The target is a DUF3038 domain-containing protein from Cyanobacteriota.

Target sequence: MLSEQDLQELESTLLPALERHHLRLLAHSLRCLQQAAQGSTAMPAQEGLMTWAQQQPNLAVDPTFIPVLVEQLAKAAVQLEAIGVDAGKAPLALEISDLVRWGQQQADQRIGDTLKPPEH

Starting binder sequence: SLREEARRAIEELKAAVDSLLNRTGASEEVRRYAEDLIRALREAFARGEYEEVIYKAKFHSVAIAIEVYFPAQ

Backbone model:
């Protein structure tokens, strides 16, 4: 999962607060996806994410969160695939520094043109 | 209206987060992270960024639960 070093790197950014929170959510999602993939470079399918989430002991006390988490991980996977194309890396090979760089690029672009319709 | 929808999205997120943090006995660190997120959304609301608030509140609705169930190591 996220390490203390990962958090320090995420928190040391000069991003606006909402962008910093988005980046942290993506970083958590990346770590979950990497665990679900068990060392494979292939992005887990949603059924594989569901199986992985059902096996997490930390979620046993709140099983209604499992489908919510799986939906978030599936959405994050799509975004991480796009970041991977931009970085020239497989999405599960991304590092926290890659996410930070991407987040800074998005923040710079947003300053220049923030009226563009939102994308899902 | 987008303004009312955005205001409701923040209040619904705050209510859900307060319930989760109290139910789980979340650490002060996680509580501060949650308050920082809510404050950032309220600041965006104050700037009139209603579509961004609606999108971000829904997008981050799971973020605090992840902090609770998958704490950093």
């Amino acid at each position: 999962m996220l390490s203390e070093q990962d958090l320090q790197e995420l928190e040391s950014t000069l991003l606006p607060a909402l962008e910093r929170h988005h980046l942290r959510l993506l970083a958590h999602s990346l770590r979950c996806l990497q665990q679900a993939a068990q060392g494979s470079t292939a992005m887990p399918a949603q059924e594989g994410l569901m199986t992985w989430a059902q096996q997490q002991p930390n979620l046993a006390v709140d099983p209604t969160f499992i489908p919510v988490l799986v939906e978030q991980l599936a959405k994050a996977a799509v975004q991480l695939e796009a970041i991977g194309v931009d970085a020239g890396k497989a999405p599960l090979a991304l590092e926290i520094s890659d996410l930070v760089r991407w987040g800074q690029q998005q923040a710079d672009q947003r300053i220049g043109d923030t009226l563009k319709p939102p994308e899902h | 209206s987008l303004r009312e929808e955005a205001r409701r999205a923040i209040e619904e997120l705050k209510a859900a987060v307060d319930s989760l943090l109290n139910r789980t006995g979340a650490s002060e660190e996680v509580r501060r992270y949650a308050e920082d997120l809510i404050r950032a959304l309220r600041e965006a609301f104050a700037r009139g960024e209603y579509e961004e608030v609606i999108y971000k509140a829904k997008f981050h609705s799971v973020a605090i639960a992840i902090e609770v169930y998958f704490p950093a190591q």

All structures and binding effects here come from computation, not experiment.

Q: What happens when the binder takes Y to F at position 33 (helix 2), K to N at 56 (helix 3) and A to G at 72 (tail loop)?

A: Predicted affinity decreases, so the starting design remains the parent. F33 keeps tyrosine's contacts with target H21 and R24, and N56 settles against target L18. G72, lacking alanine's methyl, only grazes target L2 and L7. That loss may matter, but no substitution is tested alone.

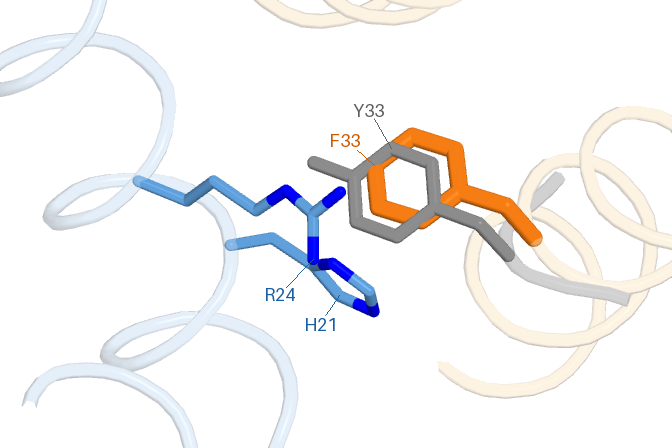
Y to F at position 33 near target H21 and R24, with the old side chain gray, the new one orange and target residues blue. Only one of the repeated predictions is pictured each time, with dashes for its possible hydrogen bonds; the discussion ignores those that don't recur across predictions.

Q: How does a mutant with F to I at position 59 and E to D at 67, both in helix 3, fare?

A: It is favored by the calculation and becomes the parent. I59 meets target H22 and L25 as phenylalanine does. D67 keeps the salt bridge to target R24 and the hydrogen bond to H28, while binder F70 gains a backbone hydrogen bond to that histidine. Smaller side chains may let the helix seat better, though the credit cannot be divided.

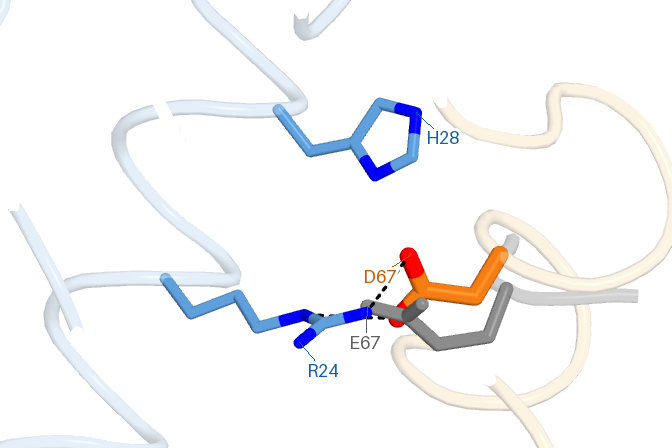
E to D at position 67, with target R24 and H28.

Q: What about D to T at position 67?

A: Predicted affinity is essentially unchanged, and the parent stays. Neutral threonine gives up both the salt bridge to target R24 and the hydrogen bond to H28. These bonds apparently add little net benefit, perhaps because burying a charge has its own cost.

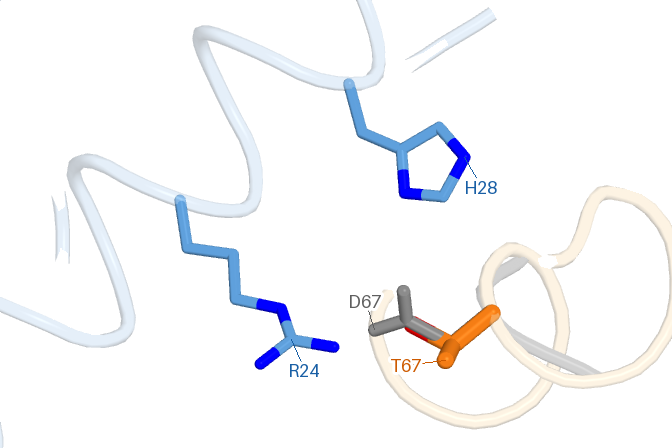
D to T at position 67, beside target R24 and H28.

Q: What follows from A to F at position 40 (helix 2) with A to Y at 63 (helix 3)?

A: The mutant comes out behind in the prediction. F40 still contacts target L18, and Y63 extends from target L25 to H21 and H22. However, binder L41, I59 and H60 each lose a contact, suggesting that one or both rings crowd their neighbors.

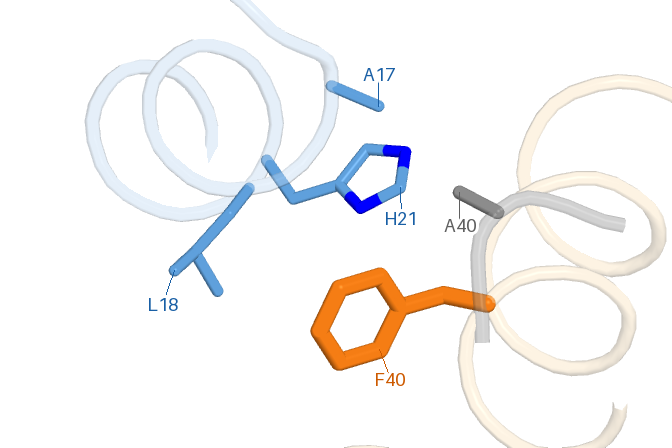
A to F at position 40, among target A17, L18 and H21.

Q: What is the effect of H to L at position 60, in helix 3?

A: This substitution is predicted to boost binding and is carried forward. Leucine keeps histidine's contacts with target H21 and H22 and adds L25. A nonpolar side chain plausibly suits this patch of histidine rings and leucine better. Elsewhere, binder R23 gains a salt bridge to target D62.

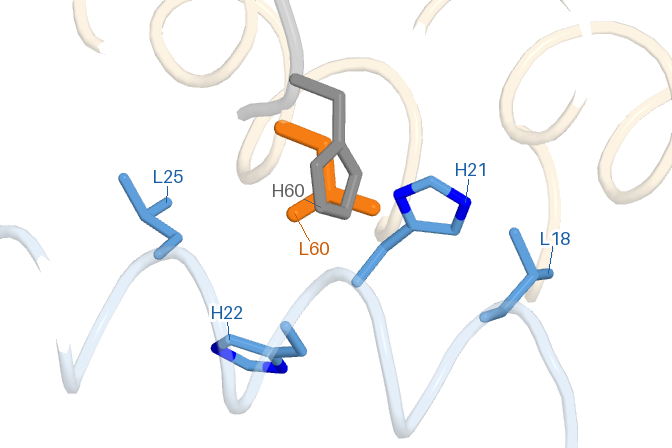
H to L at position 60, with target L18, H21, H22 and L25.

Q: How does A to F at position 65, in helix 3, compare with the parent?

A: The prediction is about level, so the substitution is set aside. Both side chains touch only the target's F65. The ring finds no new partner, and gains and losses elsewhere may cancel.

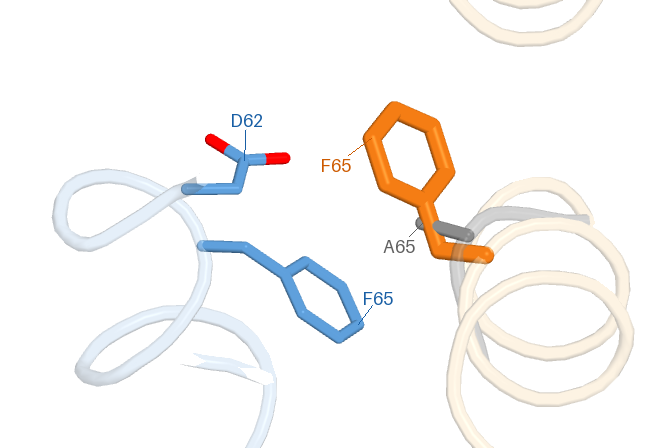
A to F at position 65, near target D62 and F65.

Q: What if the parent takes I to F at position 59 and D to E at 67?

A: Predicted affinity decreases sharply. F59 touches target L25 as well as H22, and E67 keeps aspartate's bonds to target R24 and H28. Yet binder L60 loses target H22, F70 loses target H28, and the R23 salt bridge breaks. The larger pair again seems to fit less well.

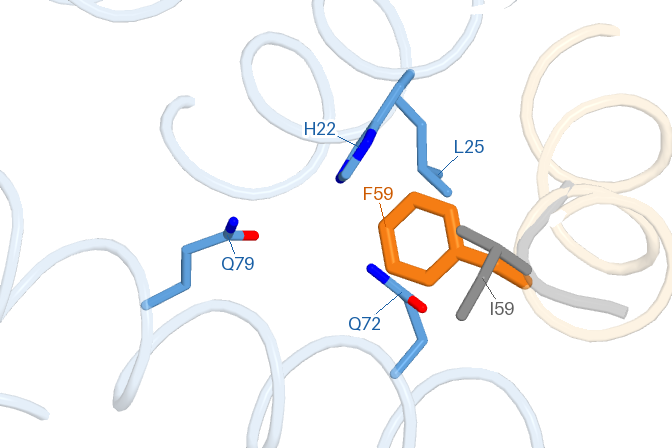
I to F at position 59, with target H22, L25, Q72 and Q79.

Q: What does F to N at position 70, in the tail loop, do?

A: The predicted effect is negative. Phenylalanine nestles among target M1, H28, C32, W52, Q56, L59 and L69. Asparagine retains only M1, and its backbone bonds to target N58 instead of H28. A small polar side chain probably cannot fill this largely hydrophobic pocket.

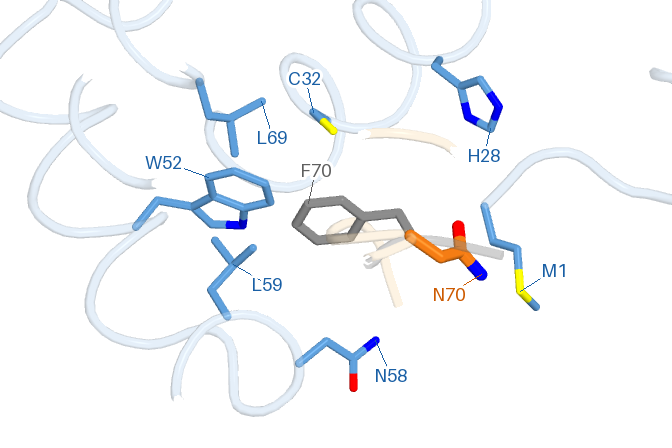
F to N at position 70, amid target M1, H28, C32, W52, N58, L59 and L69.

Q: How do Y to D at position 33, L to V at 37 (helix 2) and A to T at 63 fare together?

A: They are strongly disfavored by the calculation. D33 trades tyrosine's packing and its hydrogen bond to target E11 for a salt bridge with R24 and a hydrogen bond to H21. V37 loses a backbone hydrogen bond to target H21. T63 touches target R24 as well as L25, while binder L60 loses L25. Valine and threonine are also less comfortable in helices, but the cause is not isolated.

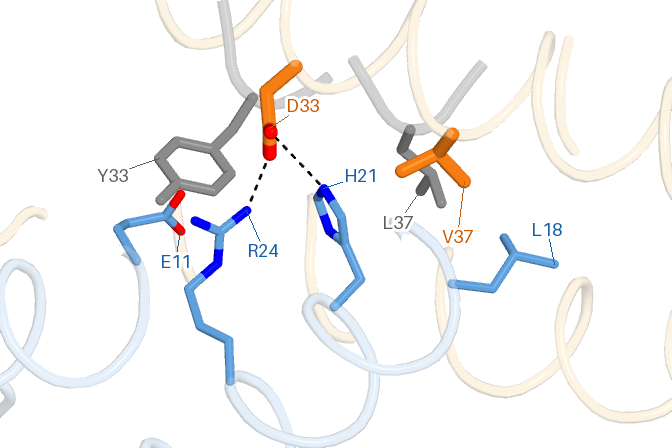
Y to D at position 33 and L to V at 37, with target E11, L18, H21 and R24.

Q: And Y to F at position 33 alone?

A: Predicted binding hardly moves. Without the hydroxyl, the hydrogen bonds to target E11 and R24 vanish, but the ring still rests against H21 and R24. The hydroxyl appears dispensable, which hints that the first mutant's predicted loss arises at position 56 or 72.

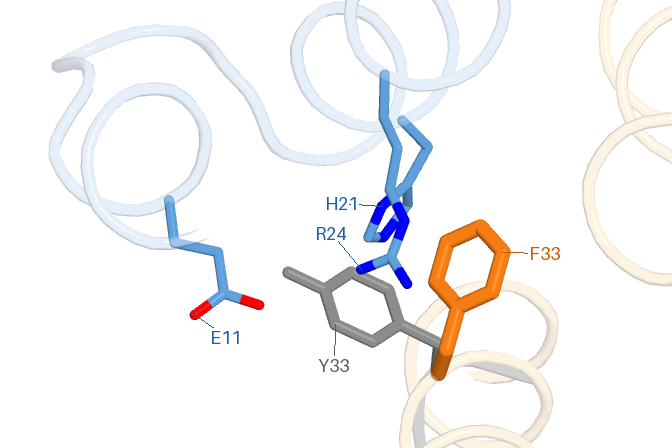
Y to F at position 33, beside target E11, H21 and R24.

Q: What results from D to K at position 67?

A: The substitution is predicted to diminish binding. Lysine loses the bonds to target R24 and H28 and puts a positive charge near that arginine. Since threonine loses the same bonds at no apparent cost, repulsion is the likelier explanation.

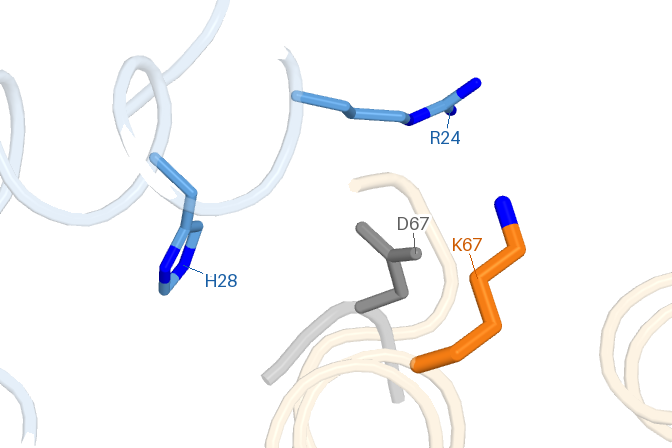
D to K at position 67, with target R24 and H28.

Q: Where does a mutant with A to P at position 40 and I to F at 59 land?

A: It comes out far behind in the prediction. P40 keeps alanine's contacts with target A17 and L18, and F59 spreads from target H22 to H21 and L25. Nearby, binder D36 and L37 lose their hydrogen bonds to target H21. Proline may distort helix 2, and phenylalanine may add crowding.

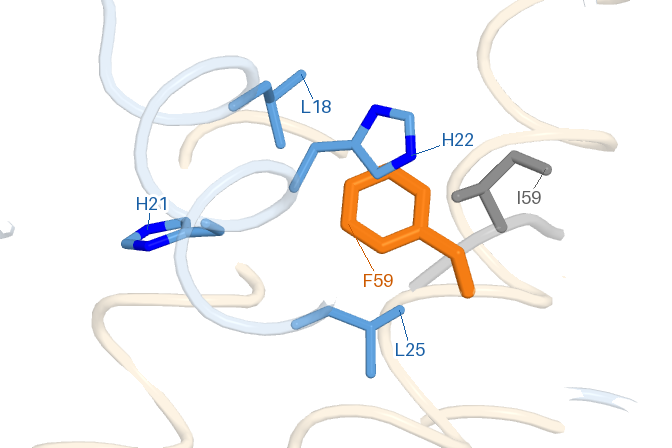
I to F at position 59, among target L18, H21, H22 and L25.

Q: What about Y to A at position 33, L to I at 41 (helix 2) and Q to F at 73 (the C-terminus)?

A: Predicted affinity decreases. A33 loses target E11 and R24 and scarcely reaches H21, while I41 keeps target L18. F73 lies against target S3, E4 and L7 but lacks glutamine's backbone hydrogen bonds to L2 and E4. Losses at either 33 or 73 could be responsible.

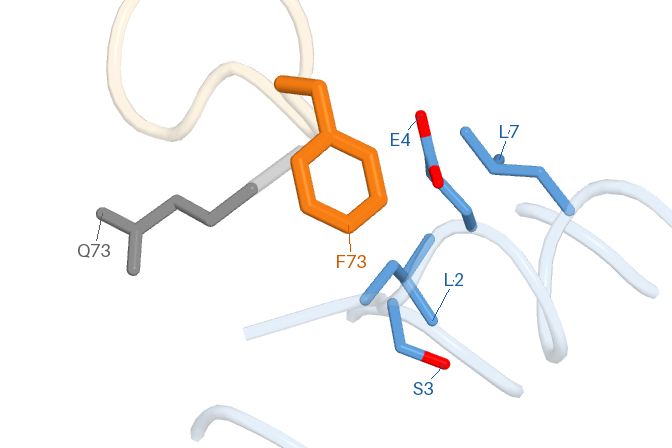
Q to F at position 73, with target L2, S3, E4 and L7.

Q: How does R to F at position 23 (helix 1) with F to Y at 70 turn out?

A: The predicted effect is strongly negative. F23 loses the salt bridge to target D62 and finds no lasting partner. Of the pocket residues, Y70 keeps only target M1 and L59. Its hydroxyl may be hard to bury there, though either substitution could contribute.

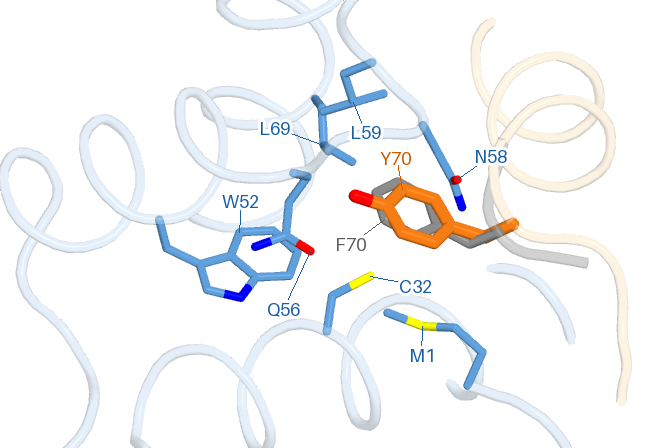
F to Y at position 70, amid target M1, C32, W52, Q56, N58, L59 and L69.

Q: What happens with F to W at position 70?

A: Predicted affinity decreases steeply. Tryptophan keeps most pocket contacts but loses target H28, including the backbone hydrogen bond. Salt bridges from binder R23 and E52 to target D62 and R110 also disappear. The larger ring may shift the whole binder, suggesting that the pocket selects for size as well as hydrophobicity.

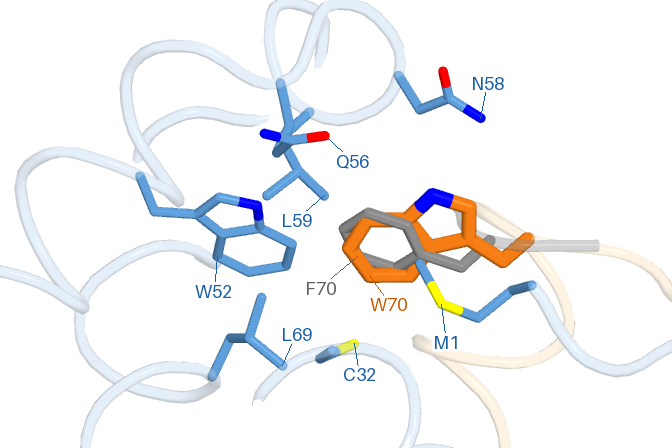
F to W at position 70, with target M1, C32, W52, Q56, N58, L59 and L69.

Q: What is the outcome of E to Q at position 29 (helix 2) with Y to D at 33?

A: The calculation rates mutant and parent about equally. E29 only brushes target L7, and Q29 makes no stable contact. D33 replaces tyrosine's contacts with a salt bridge to target R24, which may compensate. This points toward position 37 or 63 for the earlier large predicted loss involving D33.

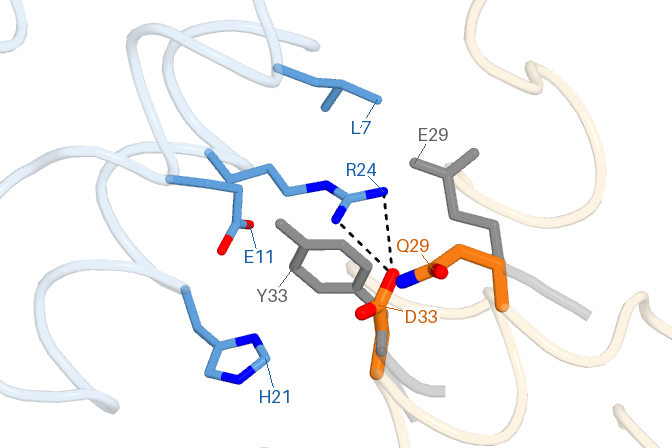
Y to D at position 33 and E to Q at 29, near target L7, E11, H21 and R24.

Q: How do K to Y at position 56, A to F at 65 and I to L at 66, all in helix 3, perform?

A: Predicted affinity increases, and this mutant becomes the parent. Y56 lies against target L18 and H22, giving up lysine's salt bridge to E19 and hydrogen bond to H22 but removing a positive charge near R110. Binder F65 still meets target F65, and L66 keeps target H28, F65 and L69. Since the substitution at 65 is neutral alone, ring packing at 56 or leucine's helix preference at 66 may explain the gain.

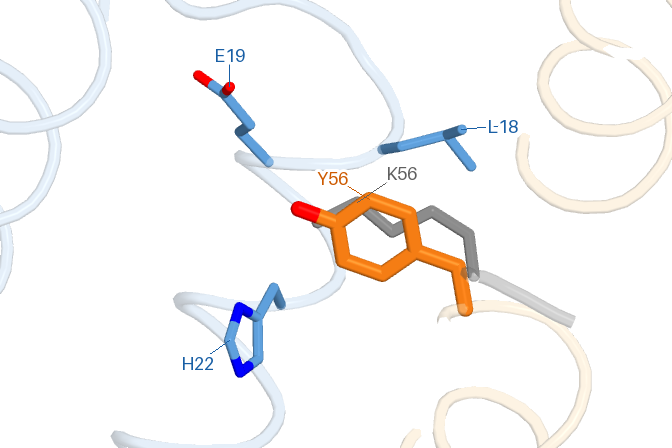
K to Y at position 56, with target L18, E19 and H22.

Q: What comes of A to I at position 40, A to T at 63 and F to Y at 70?

A: The combination is predicted to diminish binding greatly. I40 adds target A17, T63 adds target R24, and Y70 adds target N58 to M1 and L59, the only contacts F70 has in this parent. Meanwhile, binder L37, E52 and L60 lose interactions with target H21, L18 and H22, respectively. Crowding is plausible, but the contacts do not identify a culprit.

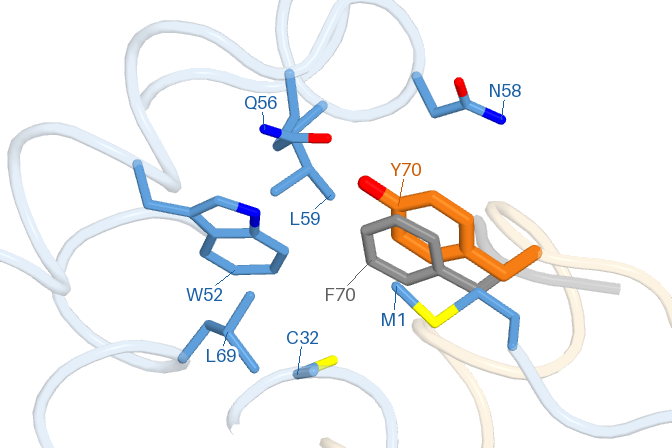
F to Y at position 70, among target M1, C32, W52, Q56, N58, L59 and L69.

The best design carries Y56, I59, L60, F65, L66 and D67, and comes out far ahead of the start in the prediction.

Final binder sequence: SLREEARRAIEELKAAVDSLLNRTGASEEVRRYAEDLIRALREAFARGEYEEVIYYAKILSVAIFLDVYFPAQ

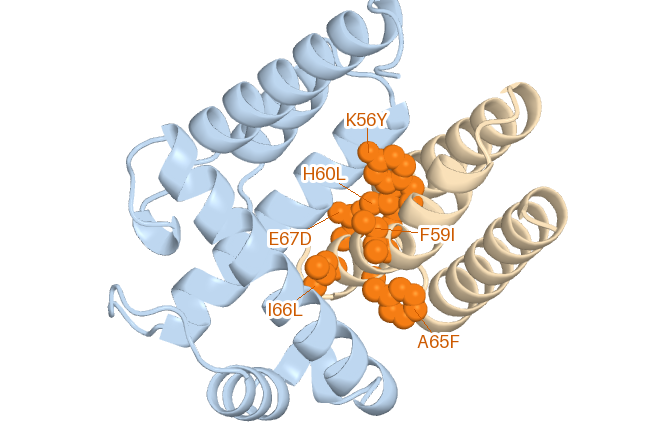
The final complex, with the target pale blue, the binder pale orange and side chains differing from the start as orange spheres.

Against this target, the predictions favor a closely fitted, mostly nonpolar helix 3. Binder L60, supported by Y56 and I59, covers target L18, H21, H22 and L25, while V62, L66 and Y69 surround target F65. Position 70 favors phenylalanine: asparagine and tryptophan are disfavored, as are both mutants containing tyrosine there.

Position 67 accepts aspartate or threonine, but a positive charge beside target R24 is best avoided. Position 33 tolerates an aromatic ring or, alongside Q29, aspartate. On the weaker evidence of combined substitutions, the predictions favor keeping alanine at 40 and 63, leucine at 37, the R23 salt bridge and the tail's backbone hydrogen bonds, while avoiding phenylalanine at 59 and proline in helix 2.